# Nanobody mutants against a ubiquitin Mut7-C domain-containing protein

The target is a ubiquitin Mut7-C domain-containing protein from Betaproteobacteria.

Target sequence: MRTVPTASPVPPDPAPGQVAHITLKLMATLTDYLPPPRQGHQIGLDLPAGTTIQDVVERFRLPWQLVHLVLVDGVYIYPDQRDIRALRDGETLAIWPPVAGG

Starting nanobody, the first template, numbered sequentially like the target: EVQLLESGGGEVQPGGSLRLSCAASGFTSSISIDSWYRQAPGKQREWVSTIDFDGDTDYAESVKGRFTISRDNAKNTLYLQMSSLRAEDTAVYYCAKLVLTLRGGGYDPGGQYWGQGTLVTVKP

Predicted complex (target, then binder):
Amino acid sequence: MRTVPTASPVPPDPAPGQVAHITLKLMATLTDYLPPPRQGHQIGLDLPAGTTIQDVVERFRLPWQLVHLVLVDGVYIYPDQRDIRALRDGETLAIWPPVAGG
Amino acid sequence: EVQLLESGGGEVQPGGSLRLSCAASGFTSSISIDSWYRQAPGKQREWVSTIDFDGDTDYAESVKGRFTISRDNAKNTLYLQMSSLRAEDTAVYYCAKLVLTLRGGGYDPGGQYWGQGTLVTVKP
Repeated sequence: MRTVPTASPVPPDPAPGQVAHITLKLMATLTDYLPPPRQGHQIGLDLPAGTTIQDVVERFRLPWQLVHLVLVDGVYIYPDQRDIRALRDGETLAIWPPVAGG
Repeated sequence: EVQLLESGGGEVQPGGSLRLSCAASGFTSSISIDSWYRQAPGKQREWVSTIDFDGDTDYAESVKGRFTISRDNAKNTLYLQMSSLRAEDTAVYYCAKLVLTLRGGGYDPGGQYWGQGTLVTVKP
């Protein structure tokens, strides 16, 4: 589930302790890393403000070899951006492994 | 060489429907993750919907149940069927294509491309 950021003005970075609601989708063999309860290959997450993509990868102990395609709201995130890209309220983080999933 | 061209925008009354099209040309790979975005005047661009290479779809909460993304691979065309339109849906709508290339045991990103936009106006 995803919400659009407030249309005007540009929102400030959240204060420490604020929470972002995101959807995490782990595709193909990565689905096995989702704890119950889950809905197919996804779960909702409450994350502290400032949590990065890399922080989520580490939280779920995803093997680095399997973290291949990484998209936030349909936009590809290059590997060198993943440890600095903070997730925002309403975003969907989707990760695929190198093997084509179905 | 490669091009995405949106069409189907126009004026519509509240509660009305429109179907947007995004024709892709010049692409050598048919494997992609495709999305729609929109930008209202004076606002940041916002994500609307995505369809991945397996056909799985996602929608922004503000459009769930009203908009449907689909793709016709034979025509290299992405669609957005919009219904129950509201004034807040007024925006320039953009399609985007993340092209994928099969490498090793999976798909690598081969580039992300954007169209020029088509205007949708929902009358007050």

All structures and binding outcomes here are computed predictions, untested by experiment.

## Asp58Glu, Leu98Gln, Gly105Met and Asp108Leu

Is the interaction with the target likely to be reinforced by these CDR2 and CDR3 changes?

Result: No, likely undermined severely. In the template, Asp58 forms a salt bridge with target Lys25, Leu98 rests against target Leu71 and Tyr76, and Asp108 hydrogen-bonds to target His68. The mutant cannot be placed reliably. Polar glutamine on a hydrophobic patch, or leucine's inability to keep that hydrogen bond, may contribute.

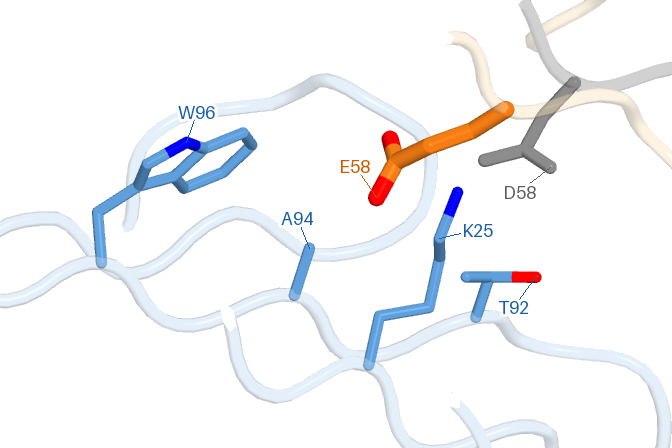
Asp58Glu (old side chain gray, new orange) with target Lys25, Thr92, Ala94 and Trp96 (blue). Each close-up shows one of several predicted models, with close polar atoms joined by dashes; some don't hold up in repeat predictions, and the text doesn't count them.

## Ile31Leu, Leu98Ile and Gly106Leu

Do these CDR1 and CDR3 changes make the binder stickier to the target?

Result: Yes, predicted stickier, and this mutant becomes the template. Position 31 still lacks a steady contact, and Ile98 keeps leucine's partners. Leu106 settles against target Pro98 and Ala100, which glycine only grazes. Nearby, binder Leu102 meets target Gly101, while binder Gly105 and Tyr107 gain backbone hydrogen bonds to target Gly101 and Val99. Closer pairing with the target's C-terminal tail plausibly explains the gain.

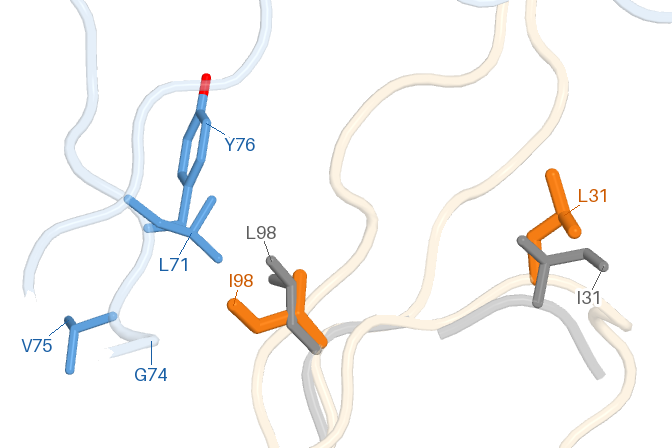
Leu98Ile and Ile31Leu, with target Leu71, Gly74, Val75 and Tyr76.

## Asp52Gly, Phe53Thr, Asp56Glu and Tyr107Phe

Would these changes, mostly in CDR2, likely compromise the binder's hold on the target?

Result: Yes, likely compromising it badly. Template Asp52 and Phe53 both lie against target Trp96, Asp56 pairs with target Lys25, and Tyr107 lines the tail. No dependable complex emerges, but shrinking residues 52 and 53 could leave the tryptophan's broad ring uncovered.

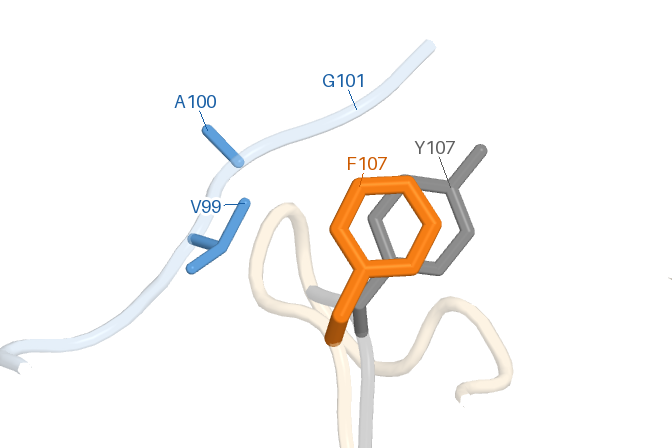
Tyr107Phe overlaid on the template's pose, with target Val99, Ala100 and Gly101.

## Asp58Thr, Ile98Leu, Leu106Asp and Tyr107Leu

Is this combination likely to reinforce the interaction?

Result: No, likely left as is, and the template stays. Thr58 trades the salt bridge to target Lys25 for a hydrogen bond and reaches target Thr92, while binder Gln112 gains a bond to the backbone of target Gly74. Leu98 keeps the same partners, but Asp106 and Leu107 cover less of the tail. Gains and losses may cancel.

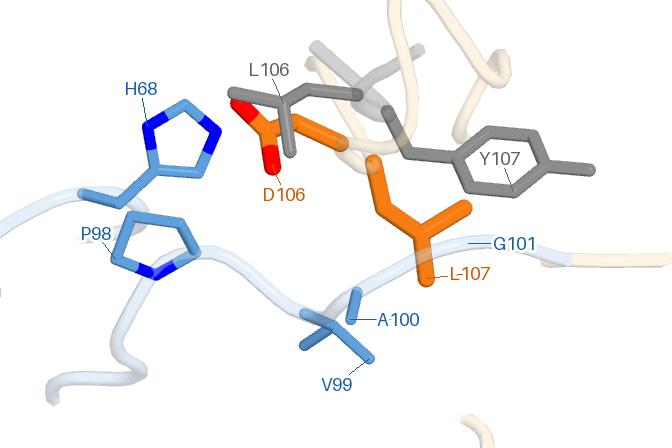
Tyr107Leu and Leu106Asp, with target His68 and Pro98 through Gly101.

## Leu31Asn, Tyr107Leu and Gly110Val

Does this trio make the binder stickier?

Result: No, predicted less sticky. Positions 31 and 110 have no steady target contact before or after. Leu107 keeps tyrosine's backbone bonds but loses packing against target Val99 and Ala100. Binder Leu100 also leaves target Leu69, and new contacts from binder Leu106 and Gln112 apparently fail to compensate.

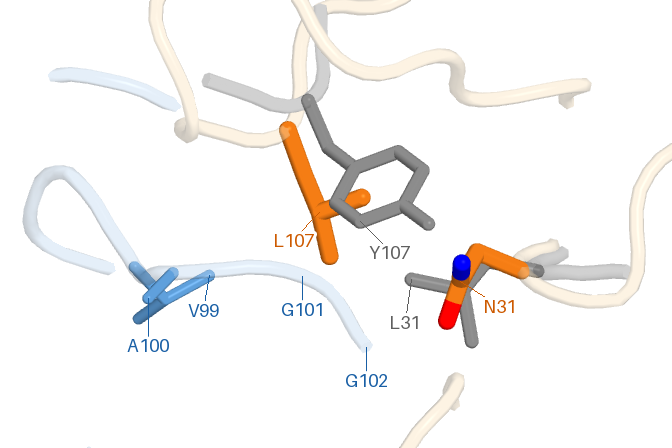
Tyr107Leu and Leu31Asn, with target Val99 through Gly102.

## Asp58Thr and Tyr107Leu

Would this pair alone likely compromise the hold?

Result: Yes, likely compromising it. Thr58 again gives up the salt bridge for a hydrogen bond and contact with target Thr92, while the smaller Leu107 no longer reaches target Ala100. Either loss could be responsible.

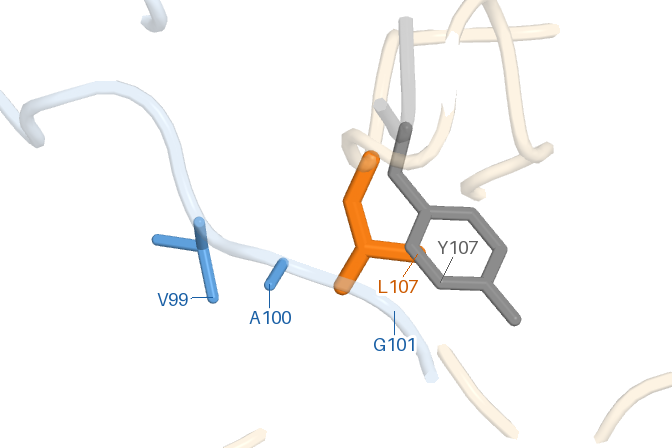
Tyr107Leu, with target Val99, Ala100 and Gly101.

## Leu31Asn, Asp58Thr, Tyr107Leu and Asp108Asn

Is the interaction likely to be reinforced by these changes across all three CDRs?

Result: Yes, likely reinforced, and all four enter the template. Thr58 and Leu107 behave as in the previous mutant, so the difference lies with the two asparagines. Asn31 has no steady partner, whereas Asn108 keeps aspartate's hydrogen bond to target His68 without the charge. A neutral amide may suit that site better, though the contacts do not separate the two changes.

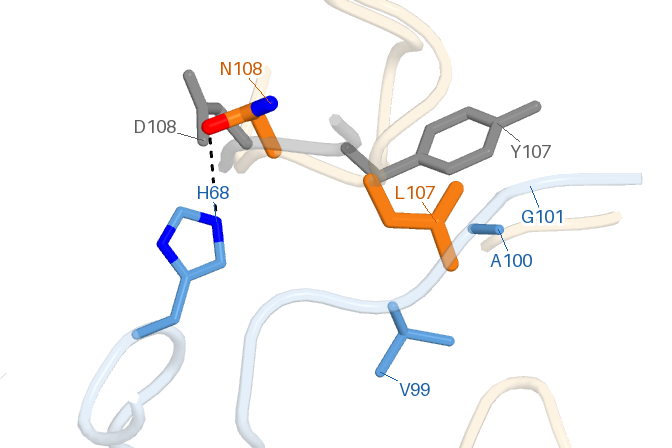
Tyr107Leu and Asp108Asn, with the earlier binder overlaid on the mutant's pose, beside target His68 and Val99 through Gly101.

## Ile98Leu and Gln112Met

Do these CDR3 changes make the binder stickier?

Result: Yes, predicted stickier, and both join the template. Leu98 covers target Leu71 and Tyr76 as isoleucine does, and Met112, like glutamine, only brushes target Gly74 and Val75. The contacts offer no clear explanation, though leucine's shape or methionine's lower polarity may suit this largely hydrophobic surface.

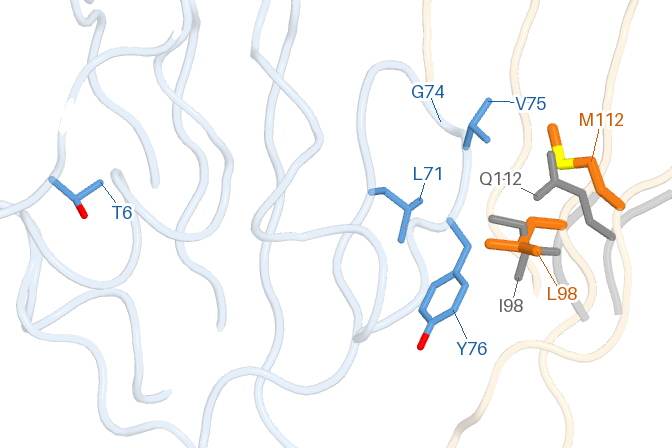
Ile98Leu and Gln112Met, with target Leu71, Gly74, Val75 and Tyr76.

## Thr50Val and Leu107Phe

Would these CDR2 and CDR3 changes likely compromise the hold?

Result: Yes, likely compromising it severely. Phe107 keeps leucine's contacts, and Val50 loses only a glancing touch with target Asp73, so the contacts leave the large drop unexplained. The missing threonine hydroxyl or the bulkier ring might matter.

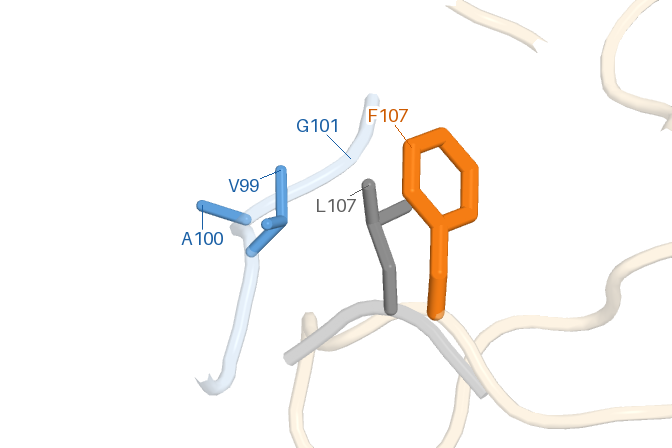
Leu107Phe, with target Val99, Ala100 and Gly101.

## Ile33Pro, Asp52Pro and Gly105Arg

Are these changes, one per CDR, likely to reinforce the interaction?

Result: No, they likely undermine it greatly. Template Ile33 sits against target Leu71 and Trp96, Asp52 meets the same tryptophan, and Gly105 bonds to the tail's backbone. The mutant's placement is uncertain. Adding two rigid prolines and removing a flexible glycine could distort the binding loops.

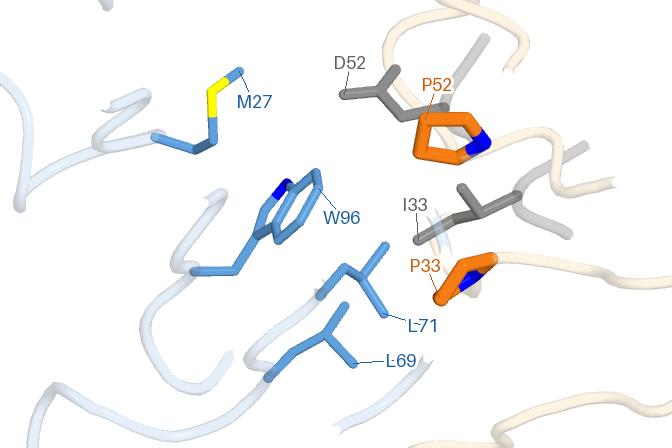
Ile33Pro and Asp52Pro, with target Met27, Leu69, Leu71 and Trp96.

## Ser35Tyr and Asn108Ser

Does this CDR1 and CDR3 pair make the binder stickier?

Result: No, predicted far less sticky, with no trustworthy bound arrangement. Template Ser35 just reaches target Gly74, where a tyrosine may lack room. Serine at 108 may also be too short to bond with target His68.

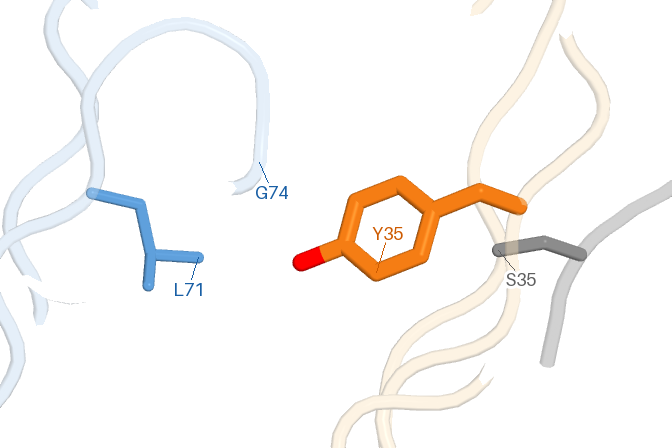
Ser35Tyr, with target Leu71 and Gly74.

## Leu106Met, Leu107Tyr and Asn108Tyr

Would these adjacent CDR3 changes likely compromise the hold?

Result: Yes, likely weakening it sharply. Met106 retains leucine's partners, but Tyr107 loses packing against target Val99, and Tyr108 leans on target His68 without hydrogen-bonding to it. The lost bond and two neighboring bulky rings are plausible causes.

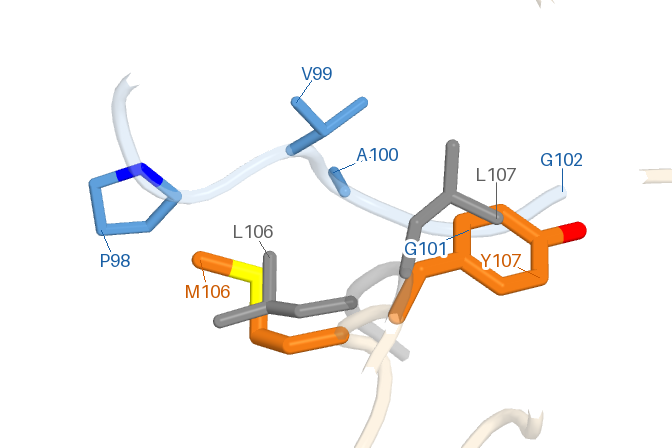
Leu107Tyr and Leu106Met, with target Pro98 through Gly102.

## Ser35His, Asp52Trp and Thr57Tyr

Is the interaction likely to be reinforced by these CDR1 and CDR2 changes?

Result: No, likely undermined heavily. Template Ser35 and Thr57 skim target Gly74 and Lys25, respectively, and Asp52 abuts target Trp96. Three larger rings may crowd this face, although there is no reliable model of the complex to check.

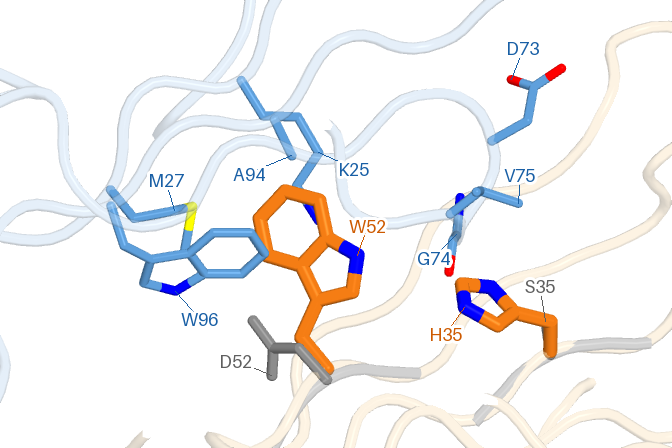
Asp52Trp and Ser35His overlaid on the template's pose, with target residues including Lys25, Gly74 and Trp96.

## Asp52Met and Pro109Tyr

Do these CDR2 and CDR3 changes make the binder stickier?

Result: No, predicted less sticky. Met52 still meets target Trp96, Tyr109 adds target Tyr78 to proline's contact with Tyr76, and binder Leu100 reaches target Leu69. However, binder Ile33 loses target Trp96. That loss, or the removal of proline's rigidity, may outweigh the extra packing.

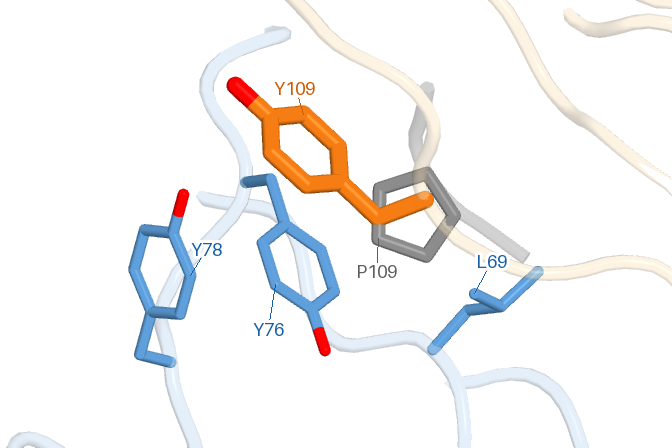
Pro109Tyr, with target Leu69, Tyr76 and Tyr78.

## Asp56Glu, Thr101Ile, Asn108Thr and Gly110Val

Would this combination likely compromise the hold?

Result: Yes, likely compromising it badly. The binder shifts, Glu56 lacks aspartate's salt bridge to target Lys25, and Thr108 loses the hydrogen bond to target His68. Positions 101 and 110 still have no steady partners, and new packing against target Leu69 does not rescue the mutant. These polar contacts may depend on exact side-chain length and shape.

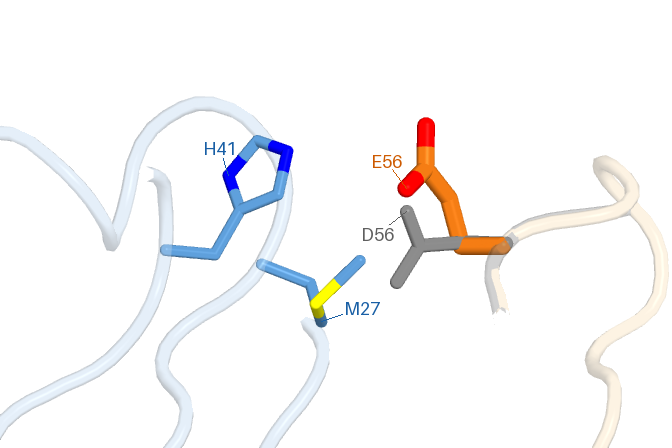
Asp56Glu, with the template overlaid on the mutant's pose, beside target Met27 and His41.

## Ile33Pro, Ser35Ala and Leu107Ile

Are these CDR1 and CDR3 changes likely to reinforce the interaction?

Result: No, they likely undermine it severely, leaving no convincing docked structure. Proline may disrupt Ile33's packing against target Leu71 and Trp96, and beta-branched Ile107 may disturb backbone pairing with target Val99. Ala35 also drops a hydroxyl near target Gly74. No change is tested alone.

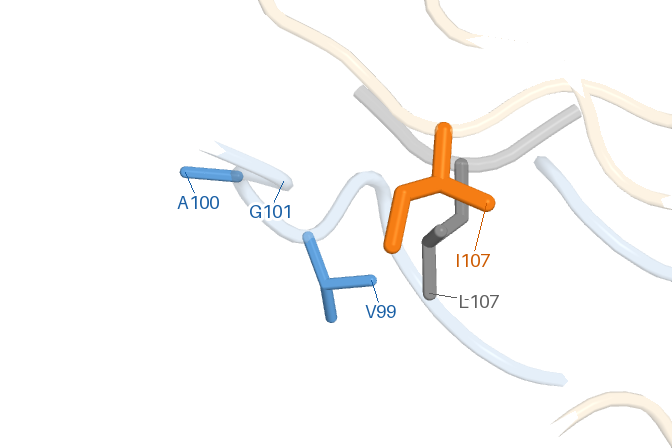
Leu107Ile, with target Val99, Ala100 and Gly101.

## What this target wants from a binder

The best design is the template produced by Ile98Leu and Gln112Met, predicted to bind far better than the starting nanobody. Relative to that start, it carries Ile31Asn, Asp58Thr, Gly106Leu, Tyr107Leu, Asp108Asn and Gln112Met.

Final sequence: EVQLLESGGGEVQPGGSLRLSCAASGFTSSNSIDSWYRQAPGKQREWVSTIDFDGDTTYAESVKGRFTISRDNAKNTLYLQMSSLRAEDTAVYYCAKLVLTLRGGLLNPGGMYWGQGTLVTVKP

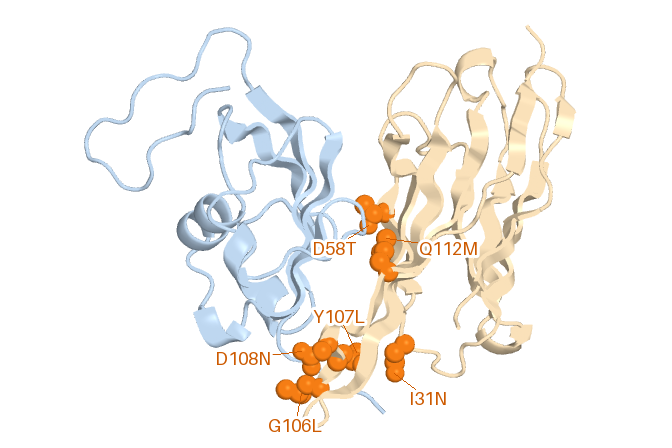
The final complex, with the target pale blue, the binder pale orange and side chains that differ from the start as orange spheres.

The predictions favor a CDR3 that follows the target's tail from Pro98 to Gly101, with backbone bonds from binder positions 105 and 107 and packing from leucines at 102, 106 and 107. They also favor hydrophobic cover of target Leu71, Tyr76 and Trp96 by binder Ile33, Phe53, Leu98 and Pro109, alongside compact Asp52.

The preferred polar partners are binder Asp56 and Thr58 for target Lys25, and binder Asn108 for target His68. Framework Tyr37 and Trp47, never varied, engage target Asp73.

Because the changes come in groups, the cautions are inferences. The predictions disfavor mutants with proline at binder position 33 or 52, large rings at 35 or 52, a polar residue at 98, or a side chain at 108 that cannot hydrogen-bond to target His68.